Designing a minibinder against a Helicobacter YhcH/YjgK/YiaL family protein

The target is a YhcH/YjgK/YiaL family protein from Helicobacter, or possibly one domain of it. Its binding site consists of several strands and their neighbouring loops, with a mix of hydrophobic and charged side chains.

Target sequence: MAILGKLNTLEHLFRKTRELETLYSYLTNMLTSEHAWHQALRNQKEGSSKRPLEHGMHAMEIVYRPTQDGVLETHRAYVDFLLVVEGSELVLWNDITDLKVQDSYDASIDRQTYYAHSNPCAIPMHAGMLGIFMDYDAHTTRPMDSKLVRKVVAKVPKELIKLKL

Starting minibinder, 81 residues: MKNYFSMDSLYSEMFAELDKYPGDYTLALDNDEDGDSLEFELYDSKKKKPVKFKIKRTSSSKEFRKKIKKAIEEAVKKLEQ

Folding the sequences together gives this model.
């Protein structure tokens, strides 16, 4: 199962290492309405930019319209920290053990894809919610009530994943 | 047949390709006028003008990825001119 919750409720997960504490600070700033980074995302045209972070992390800062086109995927080199900043989207989730591989892992894009399952878990993600998806957490997105979603996908090298439960 | 990416996953792939080049890039979606093509503007913070480009959708994810690589290469080349 993926880790899901509000960012502020999940703070304890980030306390074990300075790298993860730095990531938490970045994510908190993205939710802080007076912070310049939040304001930049709020004013961004539909599209994406990439923000380098410390310790080999980076973040995709995205303004987009969710569609029905997404395919279940996993990553191996990076762990996804998905934070919804504004709007809402539906995340589909399955454990990869229940799935048939569509495209085998491609290291150049750090991605493997899977055929759809007839019974995916569907998780409403609202502003302020964080999702953490490990290499066994197949996920993709679908539309909800918002036509436009502003979100961050932080990419965290798997060797940095030392979450304090 | 055309359902092989979400747009956020597509941006991640496009930036993986842009990482091969030295610019400081931003992508903007210019329009989605038809279902067959995606139109973008590529910005580099060090350049005065963005470059427009499009990527035609295909039924094959392998062919679409090839189109992404080629389109990004050509867009970066135009920015350098």
């Amino acid at each position: 199962m993926a880790i899901l919750g509000k960012l502020n409720t999940l703070e304890h997960l980030f306390r074990k290492t300075r790298e993860l504490e730095t990531l938490y600070s970045y994510l908190t700033n993205m939710l802080t309405s007076e912070h310049a980074w939040h304001q930049a995302l709020r004013n961004q045209k539909e599209g994406s930019s990439k923000r380098p972070l410390e310790h080999g992390m980076h973040a995709m800062e995205i303004v987009y319209r969710p569609t029905q086109d997404g395919v279940l995927e996993t990553h191996r080199a990076y762990v996804d920290f998905l934070l919804v900043v504004e709007g809402s989207e539906l995340v589909l989730w399955n454990d990869i053990t229940d799935l048939k591989v569509q495209d085998s892992y491609d290291a150049s894009i750090d991605r493997q894809t899977y055929y759809a399952h007839s019974n995916p878990c569907a998780i409403p993600m609202h502003a302020g919610m964080l999702g953490i998806f490990m290499d066994y957490d197949a996920h993709t997105t679908r539309p909800m009530d918002s036509k436009l979603v502003r979100k961050v996908v932080a990419k965290v090298p798997k060797e940095l994943i030392k979450l304090k439960l | 047949m055309k359902n092989y990416f979400s747009m956020d996953s597509l941006y991640s792939e496009m930036f993986a390709e842009l990482d091969k080049y030295p610019g400081d890039y931003t992508l903007a979606l210019d329009n989605d006028e038809d279902g067959d093509s995606l139109e973008f503007e590529l910005y580099d913070s060090k350049k005065k003008k963005p470059v427009k480009f499009k990527i035609k959708r295909t039924s094959s994810s392998k062919e679409f990825r090839k189109k992404i690589k080629k389109a990004i290469e050509e867009a970066v080349k135009k920015l350098e001119q």

Every structure and outcome here comes from computer prediction, and none has been measured in an experiment.

At the start, the binder's first helix lies across target M60, I62 and Y64, while its first strand forms backbone hydrogen bonds with target E46 and S48. Its second helix reaches the target loop carrying D103, D106 and I109. Each round makes substitutions in the current lead, the best design up to that point, and is compared with it. Substitutions are always in the binder, and target residues are labelled as such.

Round 1 makes L29K, and predicted binding is stronger. On the first strand, lysine keeps leucine's backbone hydrogen bond and packing with target E46. A positive charge plausibly suits this acidic neighbour, although no salt bridge appears. Elsewhere, binder Y43 gains contact with target K45, while binder F5 and D8 lose some packing. L29K is carried forward.

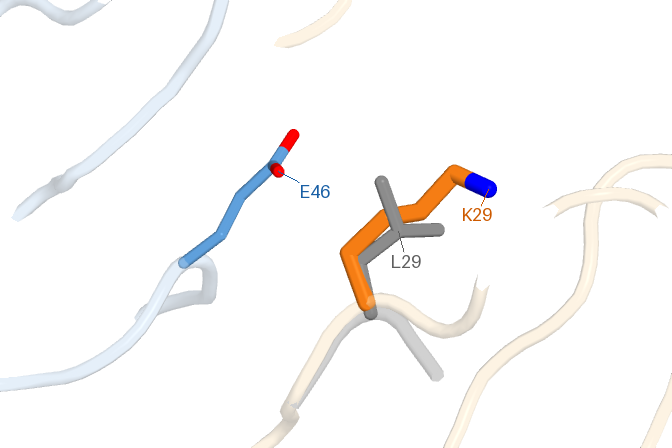
L29K beside target E46, with the old side chain in gray, the new one in orange and the target in blue. In every panel, a dashed line is a polar contact in that particular model; the discussion ignores those that don't recur across predictions.

Round 2 combines S12E, A28Y and K29P, and predicted binding is much weaker. In the first helix, S12 only grazes the target, whereas glutamate packs against target V153 and pairs with target K155, but also approaches the acidic target E73 and D80. Tyrosine 28 touches target K45, as alanine does. Proline, which has no backbone NH, loses the hydrogen bond to target E46, and the binder shifts. Charge repulsion and broken strand pairing are both plausible causes.

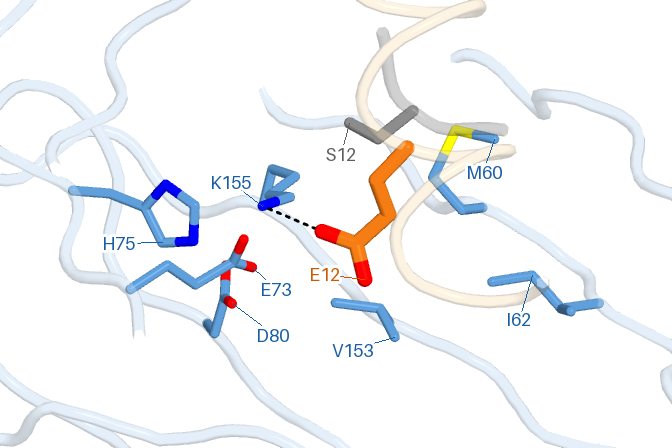
S12E among target E73, D80, V153 and K155.

With K2P, F5L and Y11L in round 3, predicted binding weakens sharply. In the binder's opening loop, position 2 loses a faint contact with target Y115, and position 5 trades a backbone hydrogen bond with target G70 for packing against target V71. In the first helix, leucine 11 still meets target G47 and S48 but lacks tyrosine's contact with target I62. Any of these losses could contribute.

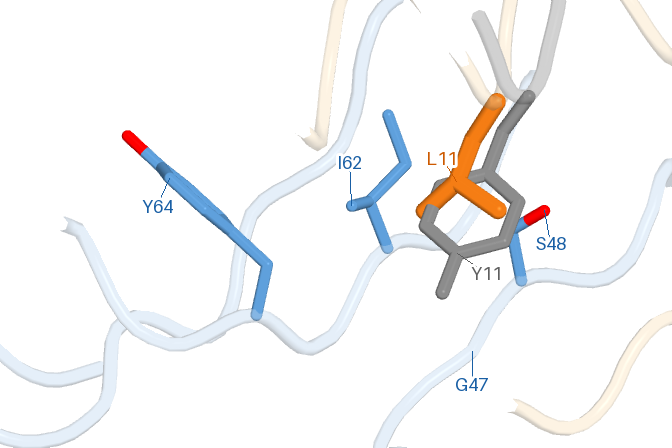
Y11L with target G47, S48, I62 and Y64.

Round 4 tries T26S, leaving predicted binding about the same. This strand threonine only brushes target S48 and S49. Serine settles against the latter, while binder R57 loses its salt bridge to target D69. Threonine's methyl group seems to matter little, and the current lead stays.

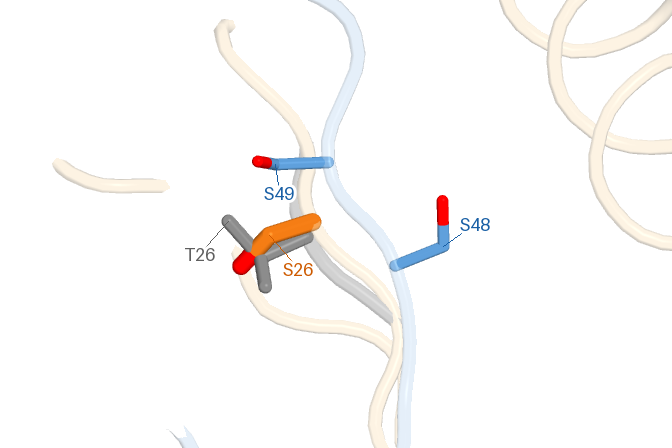
T26S next to target S48 and S49.

E13Y, in round 5, also makes little difference to predicted binding. This first-helix position keeps its packing against target I109 but gives up a salt bridge to target R111. Binder Y4 and F5 pick up contacts with that arginine, while binder R65 loses target D106 and I109. The gains may offset the losses, and E13 is retained.

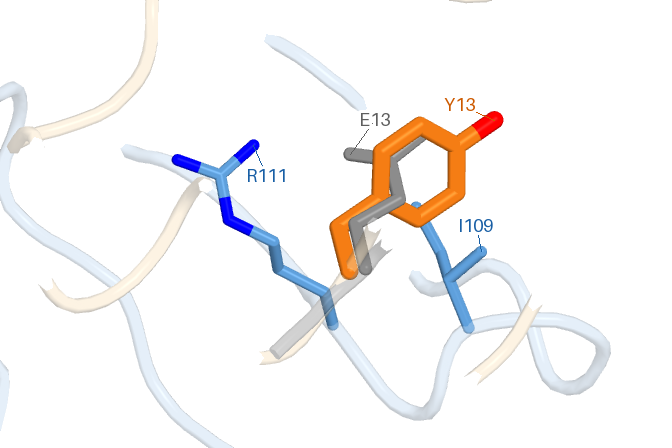
E13Y beside target I109 and R111.

Round 6 brings K2R, Y11P and F15L, and predicted binding is far weaker. No reliable bound arrangement emerges, so the new contacts are unknown. In the current lead, K2 hardly meets the target, while Y11 and F15 together cover target G47 through K50, M60 and I62. Removing both rings and putting proline in the helix probably disrupts that surface.

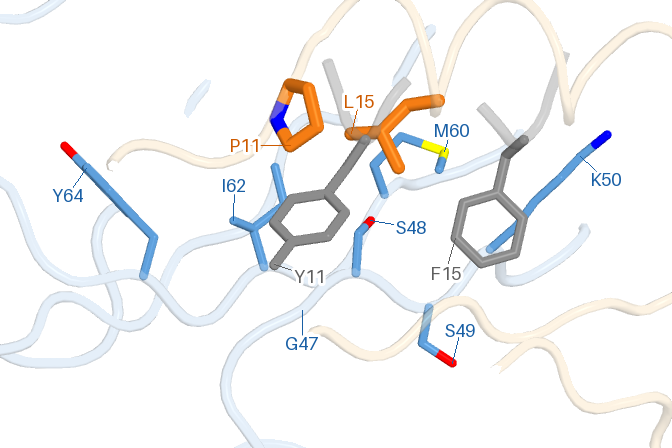
F15L and Y11P with target G47 through K50, M60 and I62.

In round 7, E13D, F15L and K29I give much weaker predicted binding. Aspartate keeps the salt bridge to target R111 but loses packing against target I109. Leucine keeps target S49, K50 and M60 but loses target S48. Isoleucine preserves the contacts with target E46 while removing the positive charge. Shorter helix side chains may fit less snugly, though the three effects cannot be separated.

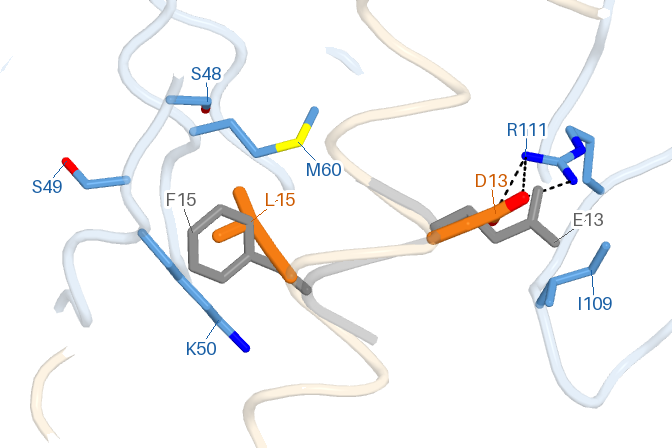
F15L and E13D with target S48, K50, M60, I109 and R111.

Round 8 makes Y11W alone, and predicted binding falls steeply. Tryptophan touches target G47, S48 and I62 just as tyrosine does, so the contacts do not explain the drop. The position may need tyrosine's particular shape or its hydroxyl group, since one aromatic ring cannot always replace another.

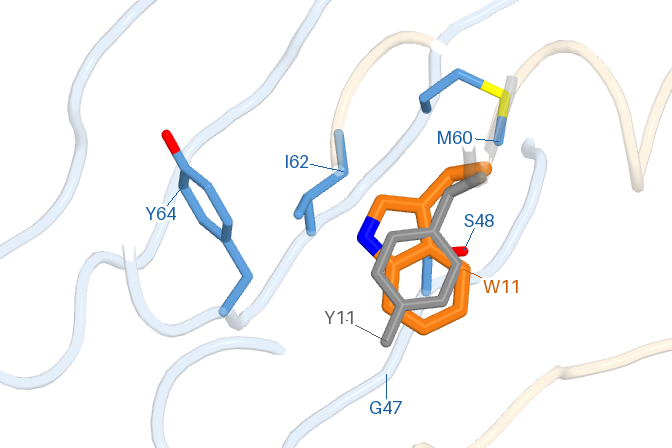
Y11W with target G47, S48, M60, I62 and Y64.

Round 9 introduces D19K, which makes predicted binding much weaker. This first-helix aspartate forms a salt bridge with target K50, whereas lysine scarcely touches it. The likely reason is that an attraction has been replaced by two positive charges that repel.

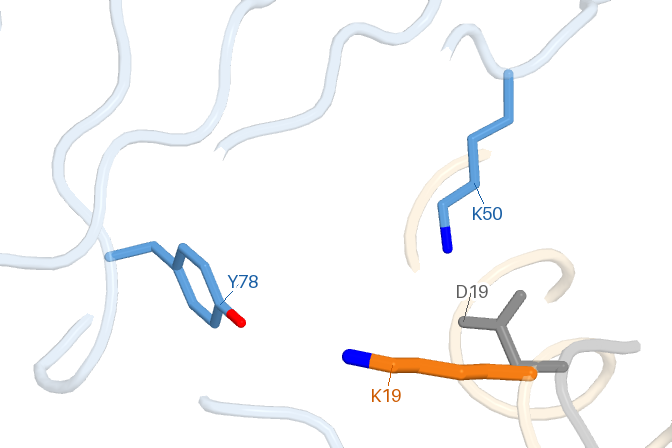
D19K near target K50 and Y78.

Round 10 combines Y25F, A28Y and S61I, and predicted binding strengthens. On the strand, position 25 has no stable target contact before or after, and position 28 stays against target K45. In the second helix, S61 offers a hydrogen bond to target D103. Isoleucine has a backbone hydrogen bond there and also packs against target D103, D106, I109, R111 and T113. Binder N3 moves from target D69 to target G70 and V71, while binder E41 loses its salt bridge to target K45.

Isoleucine's broader packing is the likeliest source of the gain, as even charged residues offer carbon surfaces to rest against, but it is not tested alone. All three substitutions enter the current lead.

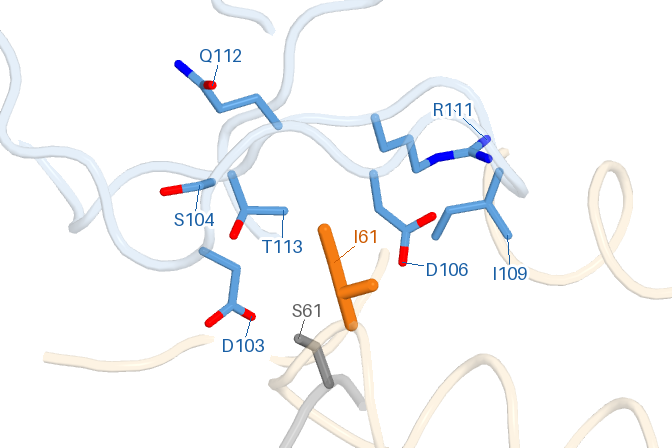
S61I among target D103, D106, I109, R111 and T113, with the old binder laid onto the new pose.

Round 11 applies K29L, and predicted binding is weaker. The hydrogen bond and packing with target E46 persist. Binder E41 regains its salt bridge, but binder K2 loses target Q102 and binder N3 loses target G70. Lysine now outperforms leucine in two backgrounds, consistent with a useful positive charge near target E46.

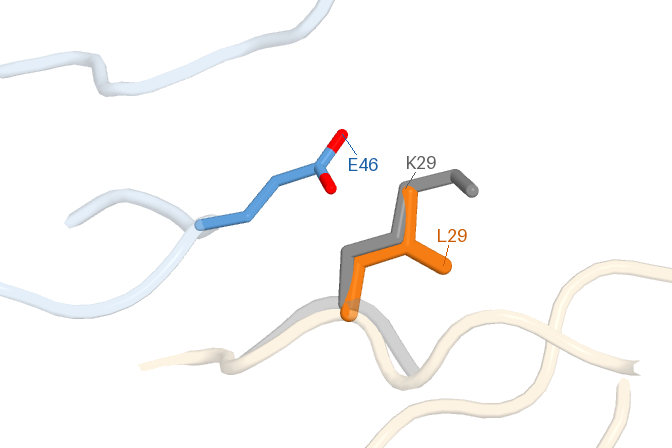
K29L beside target E46.

K2Y in round 12 weakens predicted binding. In the current lead, K2 rests against target Q102 and Y115, whereas tyrosine only skims target Q68. Binder N3 and Y4 also lose their hydrogen bonds to the backbone of target G70 and V71, suggesting that one substitution can unsettle the adjoining loop.

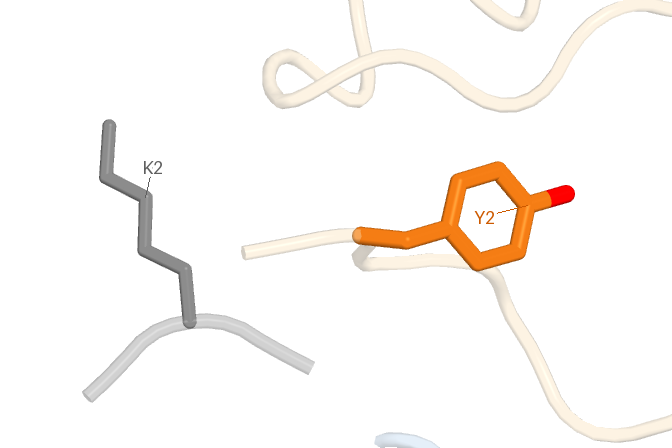
K2Y, with the old binder laid onto the new pose and no target residue close enough to draw.

Round 13 makes K2Y, F15N and R65H, and predicted binding drops a long way. Position 2 again loses its partners. Asparagine 15 hydrogen bonds to target S48 and touches target M60, but lacks phenylalanine's wider packing. In the second helix, histidine gives up arginine's salt bridge to target D106, hydrogen bond to target S108 and packing against target I109. The binder shifts, perhaps because several regions loosen together.

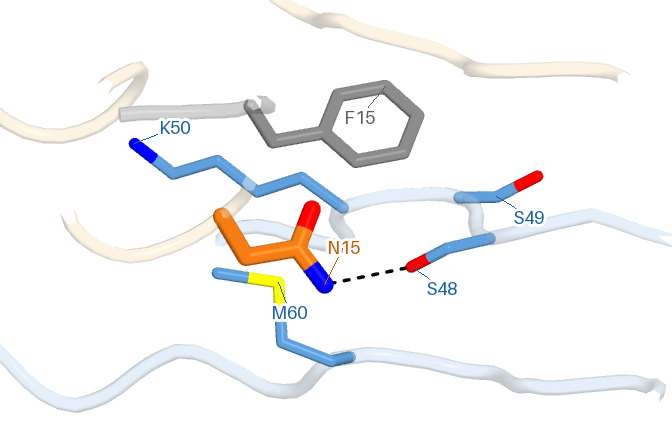
F15N with target S48, S49, K50 and M60.

For K2R, L27F and Y28E in round 14, predicted binding is far weaker. Arginine keeps lysine's charge but holds no stable contact. Position 27 retains its backbone hydrogen bond to target S48, and position 28 still touches target K45. The binder nevertheless moves, and its N3 leaves target G70 and V71. Which substitution drives this is unclear.

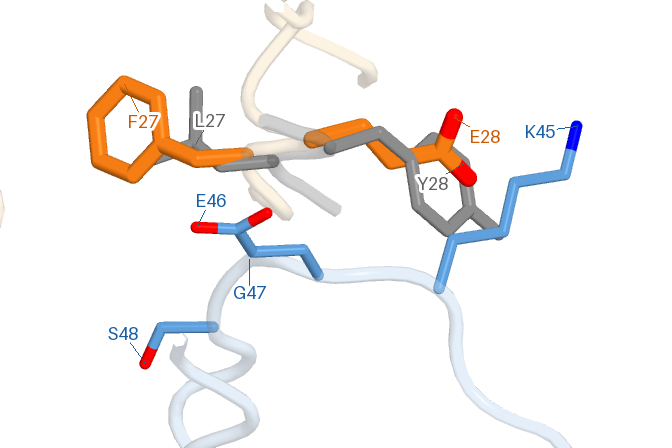
Y28E and L27F along target K45 through S48.

Round 15 tests Y28W, with predicted binding essentially unchanged. Either ring lies against target K45, so this strand position appears to have room for a larger aromatic without gaining from it. The current lead keeps Y28.

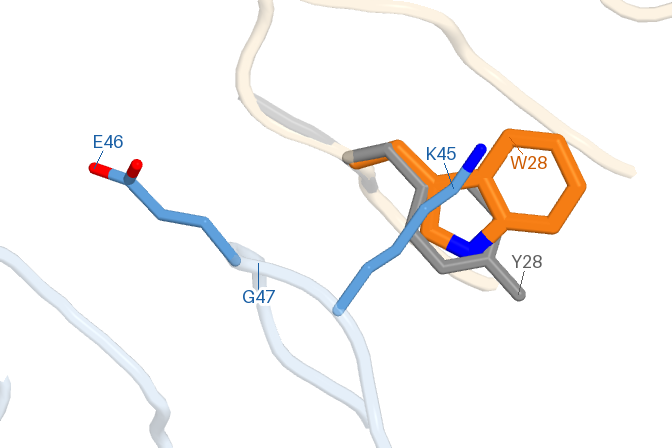
Y28W beside target K45, E46 and G47.

Y11L, D19E and K29W come together in round 16, and predicted binding is much weaker. The binder cannot be placed with confidence. The replaced residues supply packing around target I62, the salt bridge to target K50 and a positive charge beside target E46, so several causes are possible.

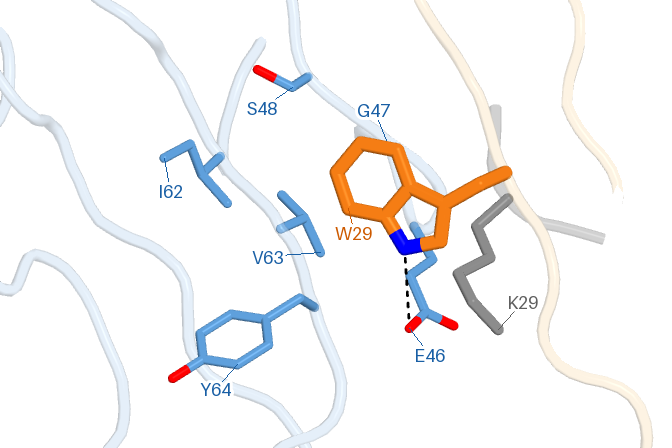
K29W with target E46, G47, S48, I62 and Y64.

Round 17 introduces M7D, D8F and K29Q, greatly weakening predicted binding. The resulting complex is too uncertain to read. In the current lead's first helix, M7 packs against target Y64, and D8 touches target I62 and pairs with target K151. Exchanging hydrophobic and acidic character at these positions could spoil both matches, and glutamine removes the charge near target E46.

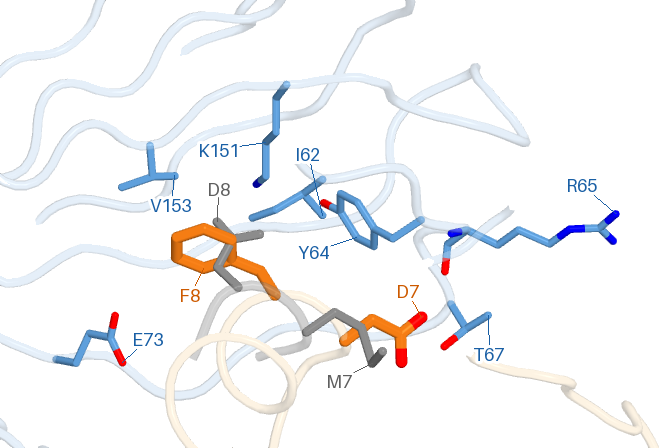
D8F and M7D with target I62, Y64, E73 and K151.

Round 18 makes M7L, S9Y and L27N, and predicted binding is far weaker. Again there is no dependable placement. Beforehand, M7 meets target Y64, S9 hydrogen bonds to target E73, and the backbone of L27 pairs with target S48. Tyrosine may be too bulky for serine's place on the helix, but that is conjecture.

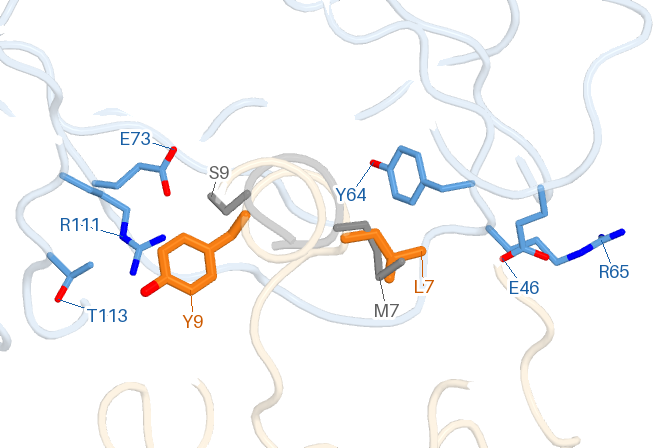
S9Y and M7L with target Y64, E73, R111 and T113.

The best design overall is the one from round 10, carrying Y25F, A28Y, L29K and S61I. Its predicted binding is much stronger than the starting design's, and its interface is modelled with confidence.

Final sequence: MKNYFSMDSLYSEMFAELDKYPGDFTLYKDNDEDGDSLEFELYDSKKKKPVKFKIKRTSSIKEFRKKIKKAIEEAVKKLEQ

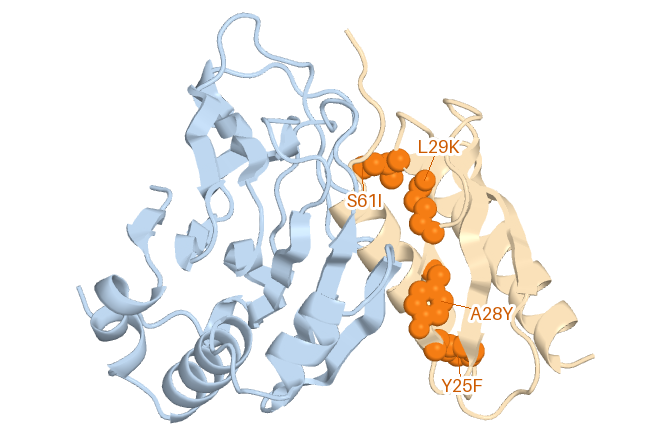
The whole final complex, with the target in pale blue, the binder in pale orange and side chains that differ from the start as orange spheres.

The predictions favor a first helix with tyrosine at 11 against target G47, S48 and I62, and aspartate at 19 facing target K50. Single substitutions support both choices. With less direct evidence, they favor phenylalanine at 15 over target M60, methionine at 7 against target Y64, aspartate at 8 beside target K151, and a small hydrogen-bonding serine at 9 near target E73.

Around that helix, they favor a strand paired through binder positions 27 and 29 with target S48 and E46, lysine at 29, and lysine at 2 in the opening loop. Isoleucine at 61 and arginine at 65 appear to suit the target loop around D106 and I109, though neither is changed in isolation. Binder positions 13, 26 and 28 tolerate at least some variation.

The predictions argue most clearly against tryptophan at 11, lysine at 19, tyrosine at 2 and leucine at 29. The combined substitutions also suggest avoiding proline in the contacting helix or strand, smaller side chains at 11 and 15, and an added negative charge near target E73 and D80.